Researcher: The target is a Bacillota protein annotated as containing a C-terminal domain of the sporulation initiation factor Spo0A. Its sequence is MKKRKNNKDLFDAIGKENGVTAEEVRREIEKAIMEARNNPDPEKQAEFKKYFGDGIPTPEEFIHTLAKELKKDQ

The starting nanobody, numbered sequentially rather than by an antibody scheme, is QVQLQESGGGLVQAGGSLRLSCAASGRTSSLIGMGWFRQAPGKEREFVAAVVLGNVLTYYADSVKGRFTISRDNAKNTVFLQMNSLKPEDTAVYYCAGTDSLGGASRPEKYAYWGKGTQVTVSS

In silico complex, binder last:
């Protein structure tokens, strides 16, 4: 079994805190990824590419990267 | 391109509660996060709380942790700050802010959009 079960436990915890399901949490993250990738501002597109390259991150990768950047700036 | 409107401020006695609201309009699809900052007279603006990726990531200043809760409602464009156990030290103008940056949610310079602020006054 891959590490996906640990990430599902994370999404379960987030969902419980916010009164939504883990699947709704995952869908919200997927929408946010696509919104960030498709941002028409070239500066924001460059920012996305800086963190994730030319690929599309998984929801787990996206969360971990953003959480890491928030701690780094504090 | 994004307009932010705070509401819900007012006068409350110490130990009381207030709920602030922030409605976002305009090109809100570009917002990665929304947050609350506050500024007391004679002090620098300080971070209070932020929510990133809708409700997925939440962060709080140490001074409000356990007392304040940031959340979104059914509409992704409205963010709330539930403030409980208020203290006179919480007296400030509270600003809603929005960012489309992927980092720095506690840093005011990362926020491109700001509301006009709402006064919260906590009396002893």
């Amino acid at each position: 079994m891959k590490k996906r079960k640990n990430n599902k436990d994370l999404f379960d915890a987030i969902g419980k805190e916010n009164g939504v399901t883990a699947e709704e949490v995952r869908r919200e993250i997927e929408k946010a990824i696509m919104e960030a990738r498709n941002n028409p501002d070239p500066e924001k597109q460059a920012e996305f590419k800086k963190y994730f390259g030319d690929g599309i991150p998984t929801p787990e990768e996206f969360i971990h990267t953003l959480a890491k950047e928030l701690k780094k700036d504090q | 391109q994004v307009q932010l409107q705070e509401s819900g401020g007012g006068l409350v006695q110490a130990g009381g509660s207030l709920r602030l609201s922030c409605a976002a309009s305009g090109r809100t699809s570009s917002l990665i996060g929304m947050g609350w900052f506050r500024q007391a007279p004679g002090k620098e603006r300080e971070f209070v709380a932020a929510v990133v990726l809708g409700n997925v990531l939440t962060y709080y200043a140490d001074s409000v942790k356990g007392r304040f809760t940031i959340s979104r409602d059914n509409a992704k464009n409205t963010v709330f700050l539930q403030m409980n156990s208020l203290k006179p030290e919480d007296t400030a103008v509270y600003y809603c802010a929005g960012t489309d940056s992927l980092g720095g949610a506690s840093r005011p310079e990362k926020y491109a959009y700001w509301g006009k602020g709402t006064q919260v006054t906590v009396s002893s």

What is the site like?

Modeller: It is mostly helical, with both nonpolar and charged side chains. The structures are models, and computation alone decides whether a substitution strengthens, weakens or maintains binding.

Researcher: What happens with Asp100 to Asn and Leu102 to Phe, in the nanobody's CDR3?

Modeller: The mutant is predicted to bind worse. Neither it nor the starting design is placed reliably on the target, so contacts cannot say why.

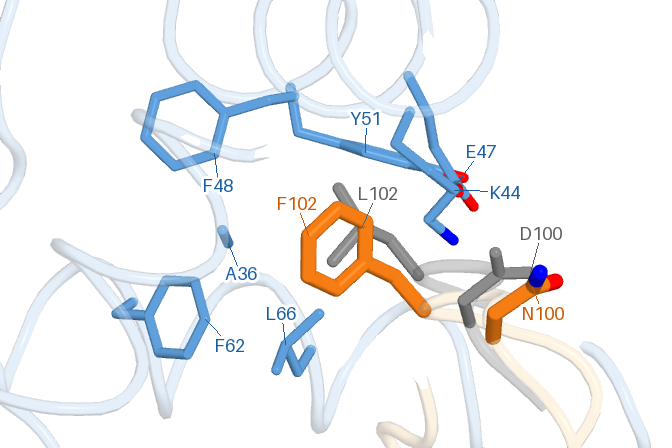
Asp100 to Asn and Leu102 to Phe with target Lys44, Phe48 and Phe62; old side chains are gray, new ones orange and target residues blue. Only one of the repeated predictions is pictured each time, with dashes for its possible hydrogen bonds; only those that persist from model to model count as bonds in the text.

Researcher: And Leu102 to Asp alone?

Modeller: That is computed to be unfavorable. It replaces a hydrophobic side chain with a charged one, but the binding mode stays too uncertain to interpret.

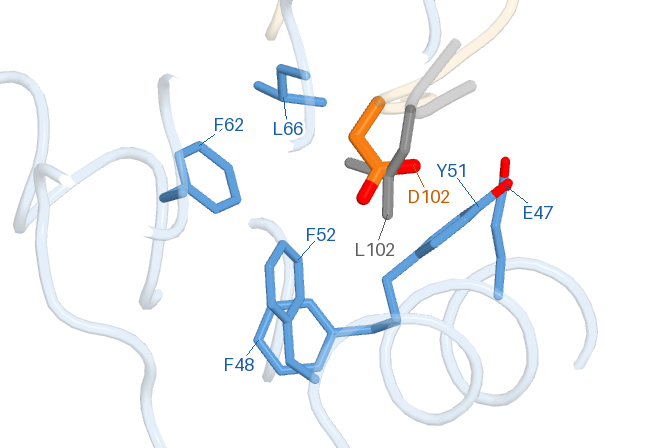
Leu102 to Asp with target Phe48, Tyr51 and Phe62.

Researcher: What about Tyr59 to Pro in CDR2, with Ser101 to Trp in CDR3?

Modeller: This mutant is predicted to bind far better and becomes the current lead. A defined pose emerges, with Pro59 against target Leu70 and Trp101 along target Glu43, Lys44 and Glu47. The broad indole may cover those residues' aliphatic stems, although either substitution could drive the gain.

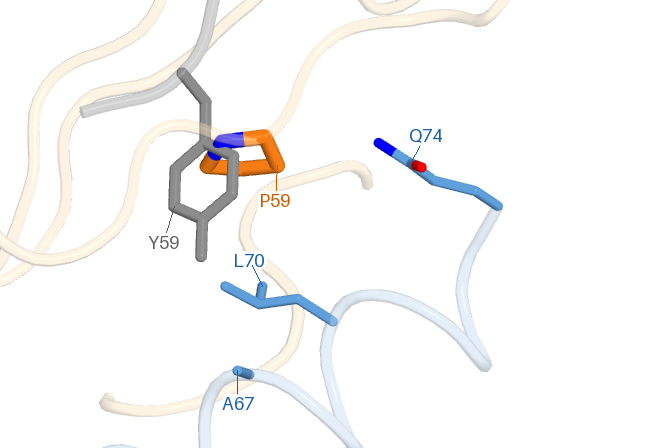
Tyr59 to Pro with target Ala67, Leu70 and Gln74.

Researcher: On that lead, Leu53 to Ala in CDR2 and Ser106 to Leu in CDR3?

Modeller: The pair is predicted to be beneficial, and both are carried forward. Leu53 rests on target Phe62, whereas alanine only skims it. Leu106 lies against target Asp73 and Gln74, which serine hardly reaches. Binder Ile32 and Leu57 gain contacts with target Phe62 and Ile63 respectively, and binder Asp100 gains a hydrogen bond to target Asn39. The loops may be settling closer.

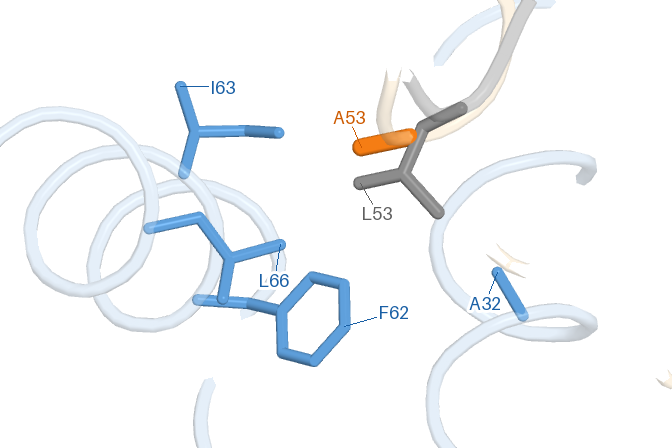
Leu53 to Ala with target Phe62, Ile63 and Leu66.

Researcher: How about Pro59 to Ile with Gly104 to Ala?

Modeller: They are computed to be strongly unfavorable. Ile59 keeps proline's contact with target Leu70, and CDR3 position 104 shifts from grazing target Asp73 to grazing Leu70. Binder Ala105 gains contact with Leu70, but binder Leu57 loses it, and the Ile32 contact and Asp100 hydrogen bond go too. Proline and glycine both shape backbones, so altered loop geometry is plausible.

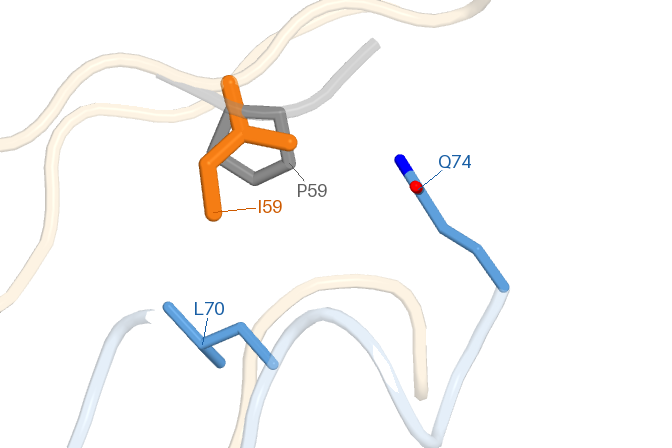
Pro59 to Ile with target Leu70 and Gln74.

Researcher: Leu102 to Tyr together with Leu106 to Phe?

Modeller: That mutant is predicted to bind much more weakly, and its pose becomes uncertain. In the current lead, Leu102 nestles among target Glu47, Phe48, Tyr51, Phe62 and Leu66, its backbone hydrogen-bonded to Glu47. Tyrosine may be too bulky there, though Phe106 could also be responsible.

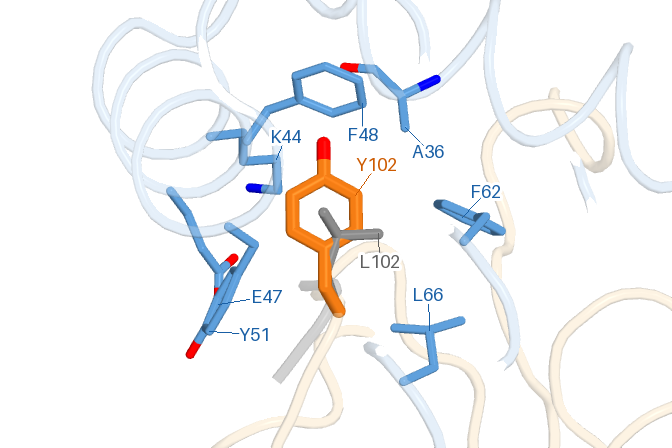
Leu102 to Tyr with target Glu47, Phe48, Tyr51 and Phe62.

Researcher: And Asp100 to Asn with Ala105 to Pro?

Modeller: The combination is predicted to be highly deleterious. Asp100 forms a salt bridge with target Lys44 besides its hydrogen bond to Asn39, while neutral asparagine merely brushes both. Pro105 makes fuller contact with target Leu70 than alanine does. The lost charge pair probably matters, but proline may also distort CDR3.

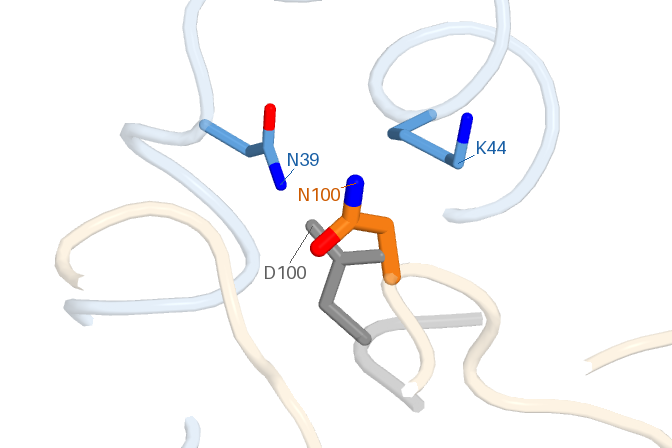
Asp100 to Asn with target Asn39 and Lys44.

Researcher: In CDR1, what about Ser29 to Gly and Ser30 to Arg?

Modeller: Together they are predicted to be neutral, so the current lead stays. Both serines just graze target Glu35, as does Gly29. Arg30 reaches target Asn39 and Pro40, but that added contact brings no evident net benefit.

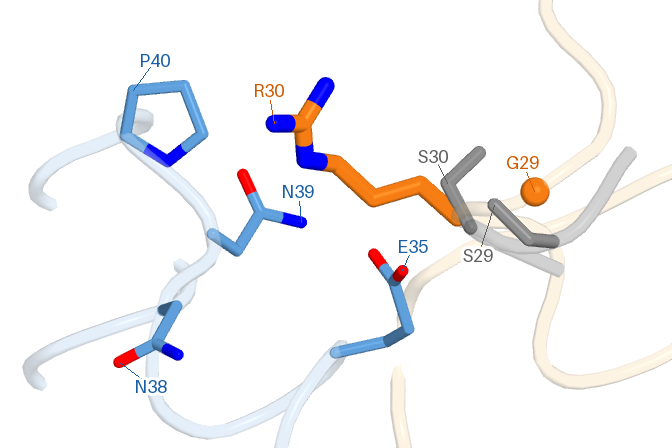
Ser29 to Gly and Ser30 to Arg with target Glu35, Asn39 and Pro40.

Researcher: Val56 to Ile, in CDR2?

Modeller: It is predicted to bind about equally well, and valine is retained. Either side chain meets target Ile14, Ile29 and Ile63, so this hydrophobic patch seems to accept an extra carbon without rewarding it.

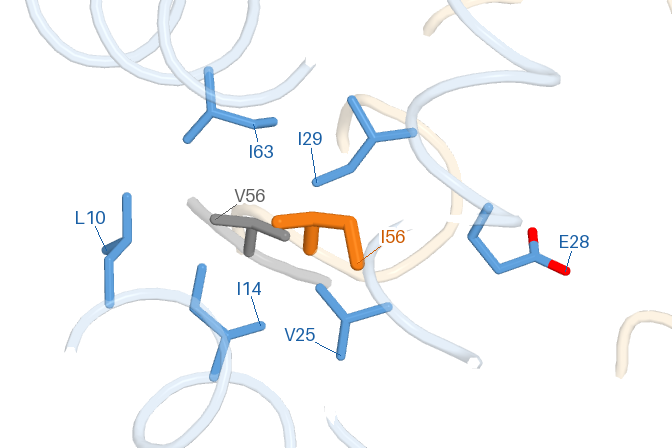
Val56 to Ile with target Ile14, Ile29 and Ile63.

Researcher: What does Ser30 to Asp do?

Modeller: It is computed to be very unfavorable. Serine's light touch on target Glu35 gives way to no lasting contact, and binder Asp100 loses its hydrogen bond to target Asn39. Repulsion from Glu35 is a reasonable inference, and would fit the tolerance of arginine here.

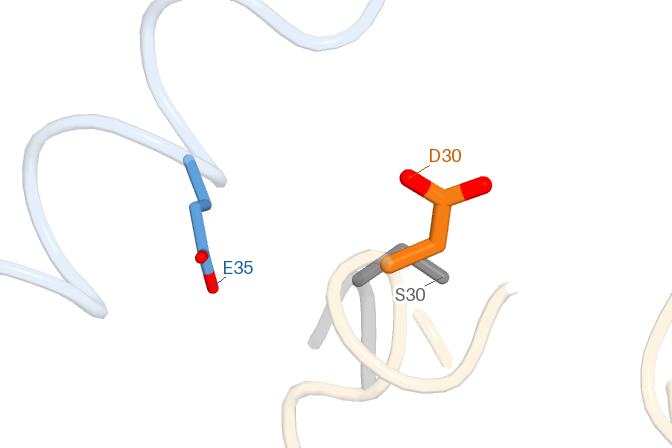
Ser30 to Asp with target Glu35.

Researcher: And Asn55 to Phe, in CDR2?

Modeller: This mutant is predicted to bind more tightly and takes over as the current lead. Asparagine only brushes target Asn18, while the phenyl ring lies against target Ile14, Asn18, Val20, Val25 and Glu28. Covering that largely nonpolar surface apparently outweighs the loss of binder Ile32's contact with target Phe62.

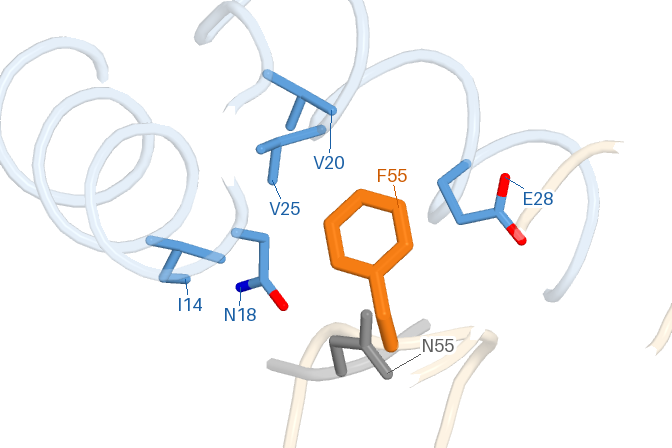
Asn55 to Phe with target Ile14, Asn18, Val20, Val25 and Glu28.

Researcher: How does Ala53 to Thr fare with Ala105 to Phe?

Modeller: It is predicted to bind worse. Both alanines touch the target lightly, whereas Thr53 presses against target Ile29 and Ile63, and Phe105 against Leu66 and Leu70. Yet binder Arg107 loses its packing against target Asp73. The added bulk may displace the loops.

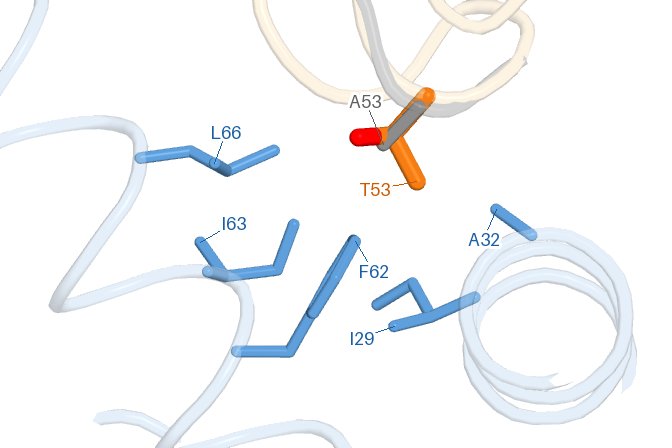
Ala53 to Thr with target Ile29, Phe62 and Ile63.

Researcher: Pro59 to Phe with Leu106 to Glu?

Modeller: These are predicted to be strongly deleterious. Phe59 still meets target Leu70, but Glu106 gives up leucine's contacts with target Asp73 and Gln74, perhaps repelled by the aspartate. Binder Arg107 loses packing against Asp73, and binder Leu57 leaves Leu70. That last loss also accompanies Ile59, hinting that proline helps position Leu57.

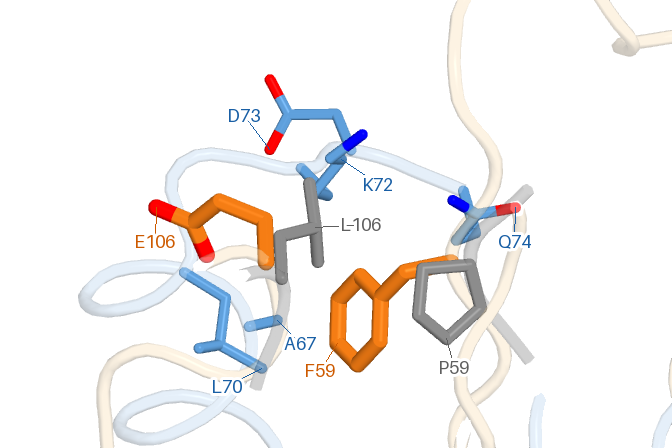
Pro59 to Phe and Leu106 to Glu with target Leu70, Asp73 and Gln74.

Researcher: What about Val56 to Asp with Trp101 to Phe?

Modeller: The mutant is predicted to bind far worse. Both positions keep their partners, though binder Phe55 loses target Val25. A carboxylate against target Ile29 and Ile63 is probably costly to desolvate, and the smaller ring may cover Glu43, Lys44 and Glu47 less well. The two effects cannot be separated.

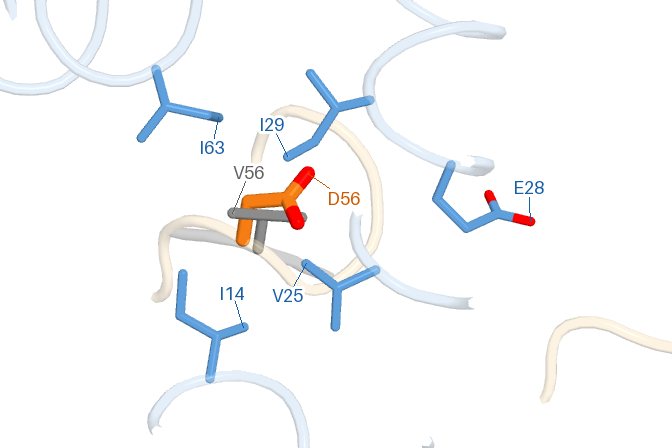
Val56 to Asp with target Val25, Ile29 and Ile63.

Researcher: Gly54 to His and Leu57 to Trp, both in CDR2?

Modeller: A large unfavorable change is computed. His54 hydrogen-bonds to target Glu28, which glycine scarcely touches, and meets target Ala32. However, Leu57 spans target Ile63, Leu66, Ala67 and Leu70, and tryptophan keeps only the last two. The indole may fit poorly, or the loop may need glycine's flexibility.

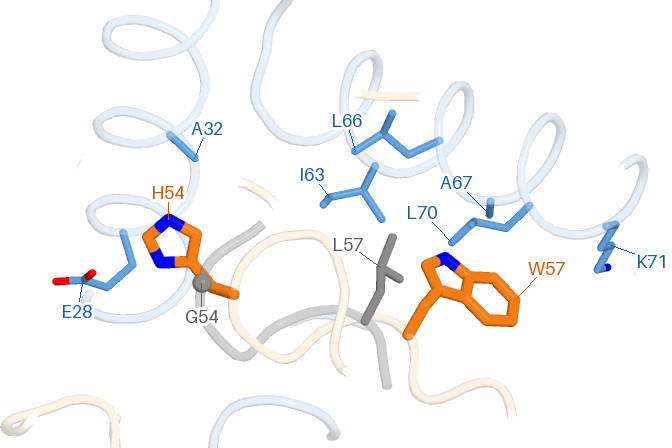
Gly54 to His and Leu57 to Trp with target Glu28, Ile63, Leu66 and Leu70.

Researcher: And Leu102 to Phe by itself?

Modeller: It is predicted to bind much more weakly. The backbone hydrogen bond to target Glu47 survives, but the ring trades leucine's contacts with target Ala36 and Phe48 for Phe52, Thr65 and Glu69. Since every replacement tried here accompanies a predicted loss, this pocket seems to prefer leucine's size and nonpolar shape.

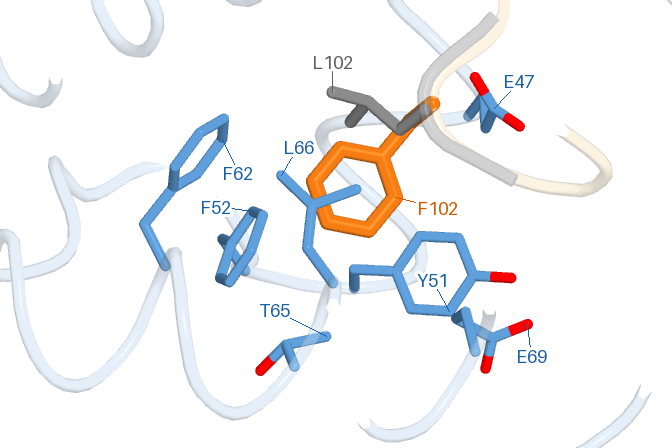
Leu102 to Phe with target Glu47, Tyr51, Phe52 and Phe62.

Researcher: Which design comes out best overall?

Modeller: The one carrying Leu53 to Ala, Asn55 to Phe, Tyr59 to Pro, Ser101 to Trp and Ser106 to Leu. It has a confidently modelled interface and is predicted to bind far better than the start. Its sequence is QVQLQESGGGLVQAGGSLRLSCAASGRTSSLIGMGWFRQAPGKEREFVAAVVAGFVLTPYADSVKGRFTISRDNAKNTVFLQMNSLKPEDTAVYYCAGTDWLGGALRPEKYAYWGKGTQVTVSS

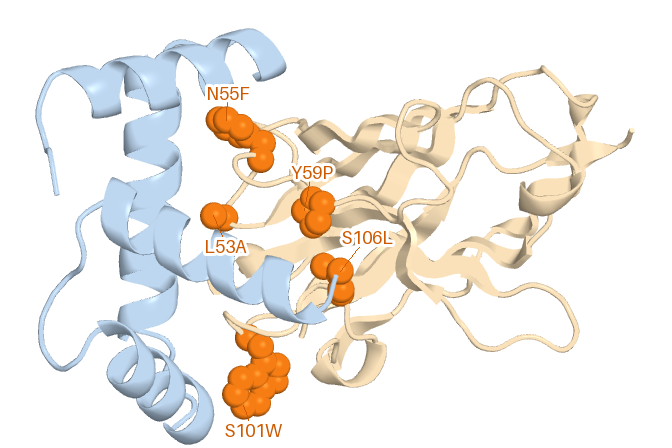
The final complex, with the target pale blue, the binder pale orange and side chains that differ from the start as orange spheres.

Researcher: So what does this target want from a binder?

Modeller: The predictions favor well-fitted hydrophobic side chains bordered by charge pairs. In CDR2, that means Phe55 over target Ile14, Val20 and Val25, valine or isoleucine at 56, and Leu57 and Pro59 by target Leu70. In CDR3, it means Trp101 along the target's charged side chains, Leu102 in the aromatic pocket and Leu106 by target Gln74. Binder Asp100, Arg107 and framework Arg72 form salt bridges with target Lys44, Asp73 and Glu28, and the backbone of binder Leu102 and Gly103 hydrogen-bonds to target Glu47.

The predictions disfavor aspartate at binder position 30 and phenylalanine at 102. Paired substitutions argue more tentatively against acids at 56 and 106, bulk at 53, 54, 57, 104 and 105, and replacing Pro59 or Asp100. Extra contacts do not appear to help when they cost existing ones that fit well.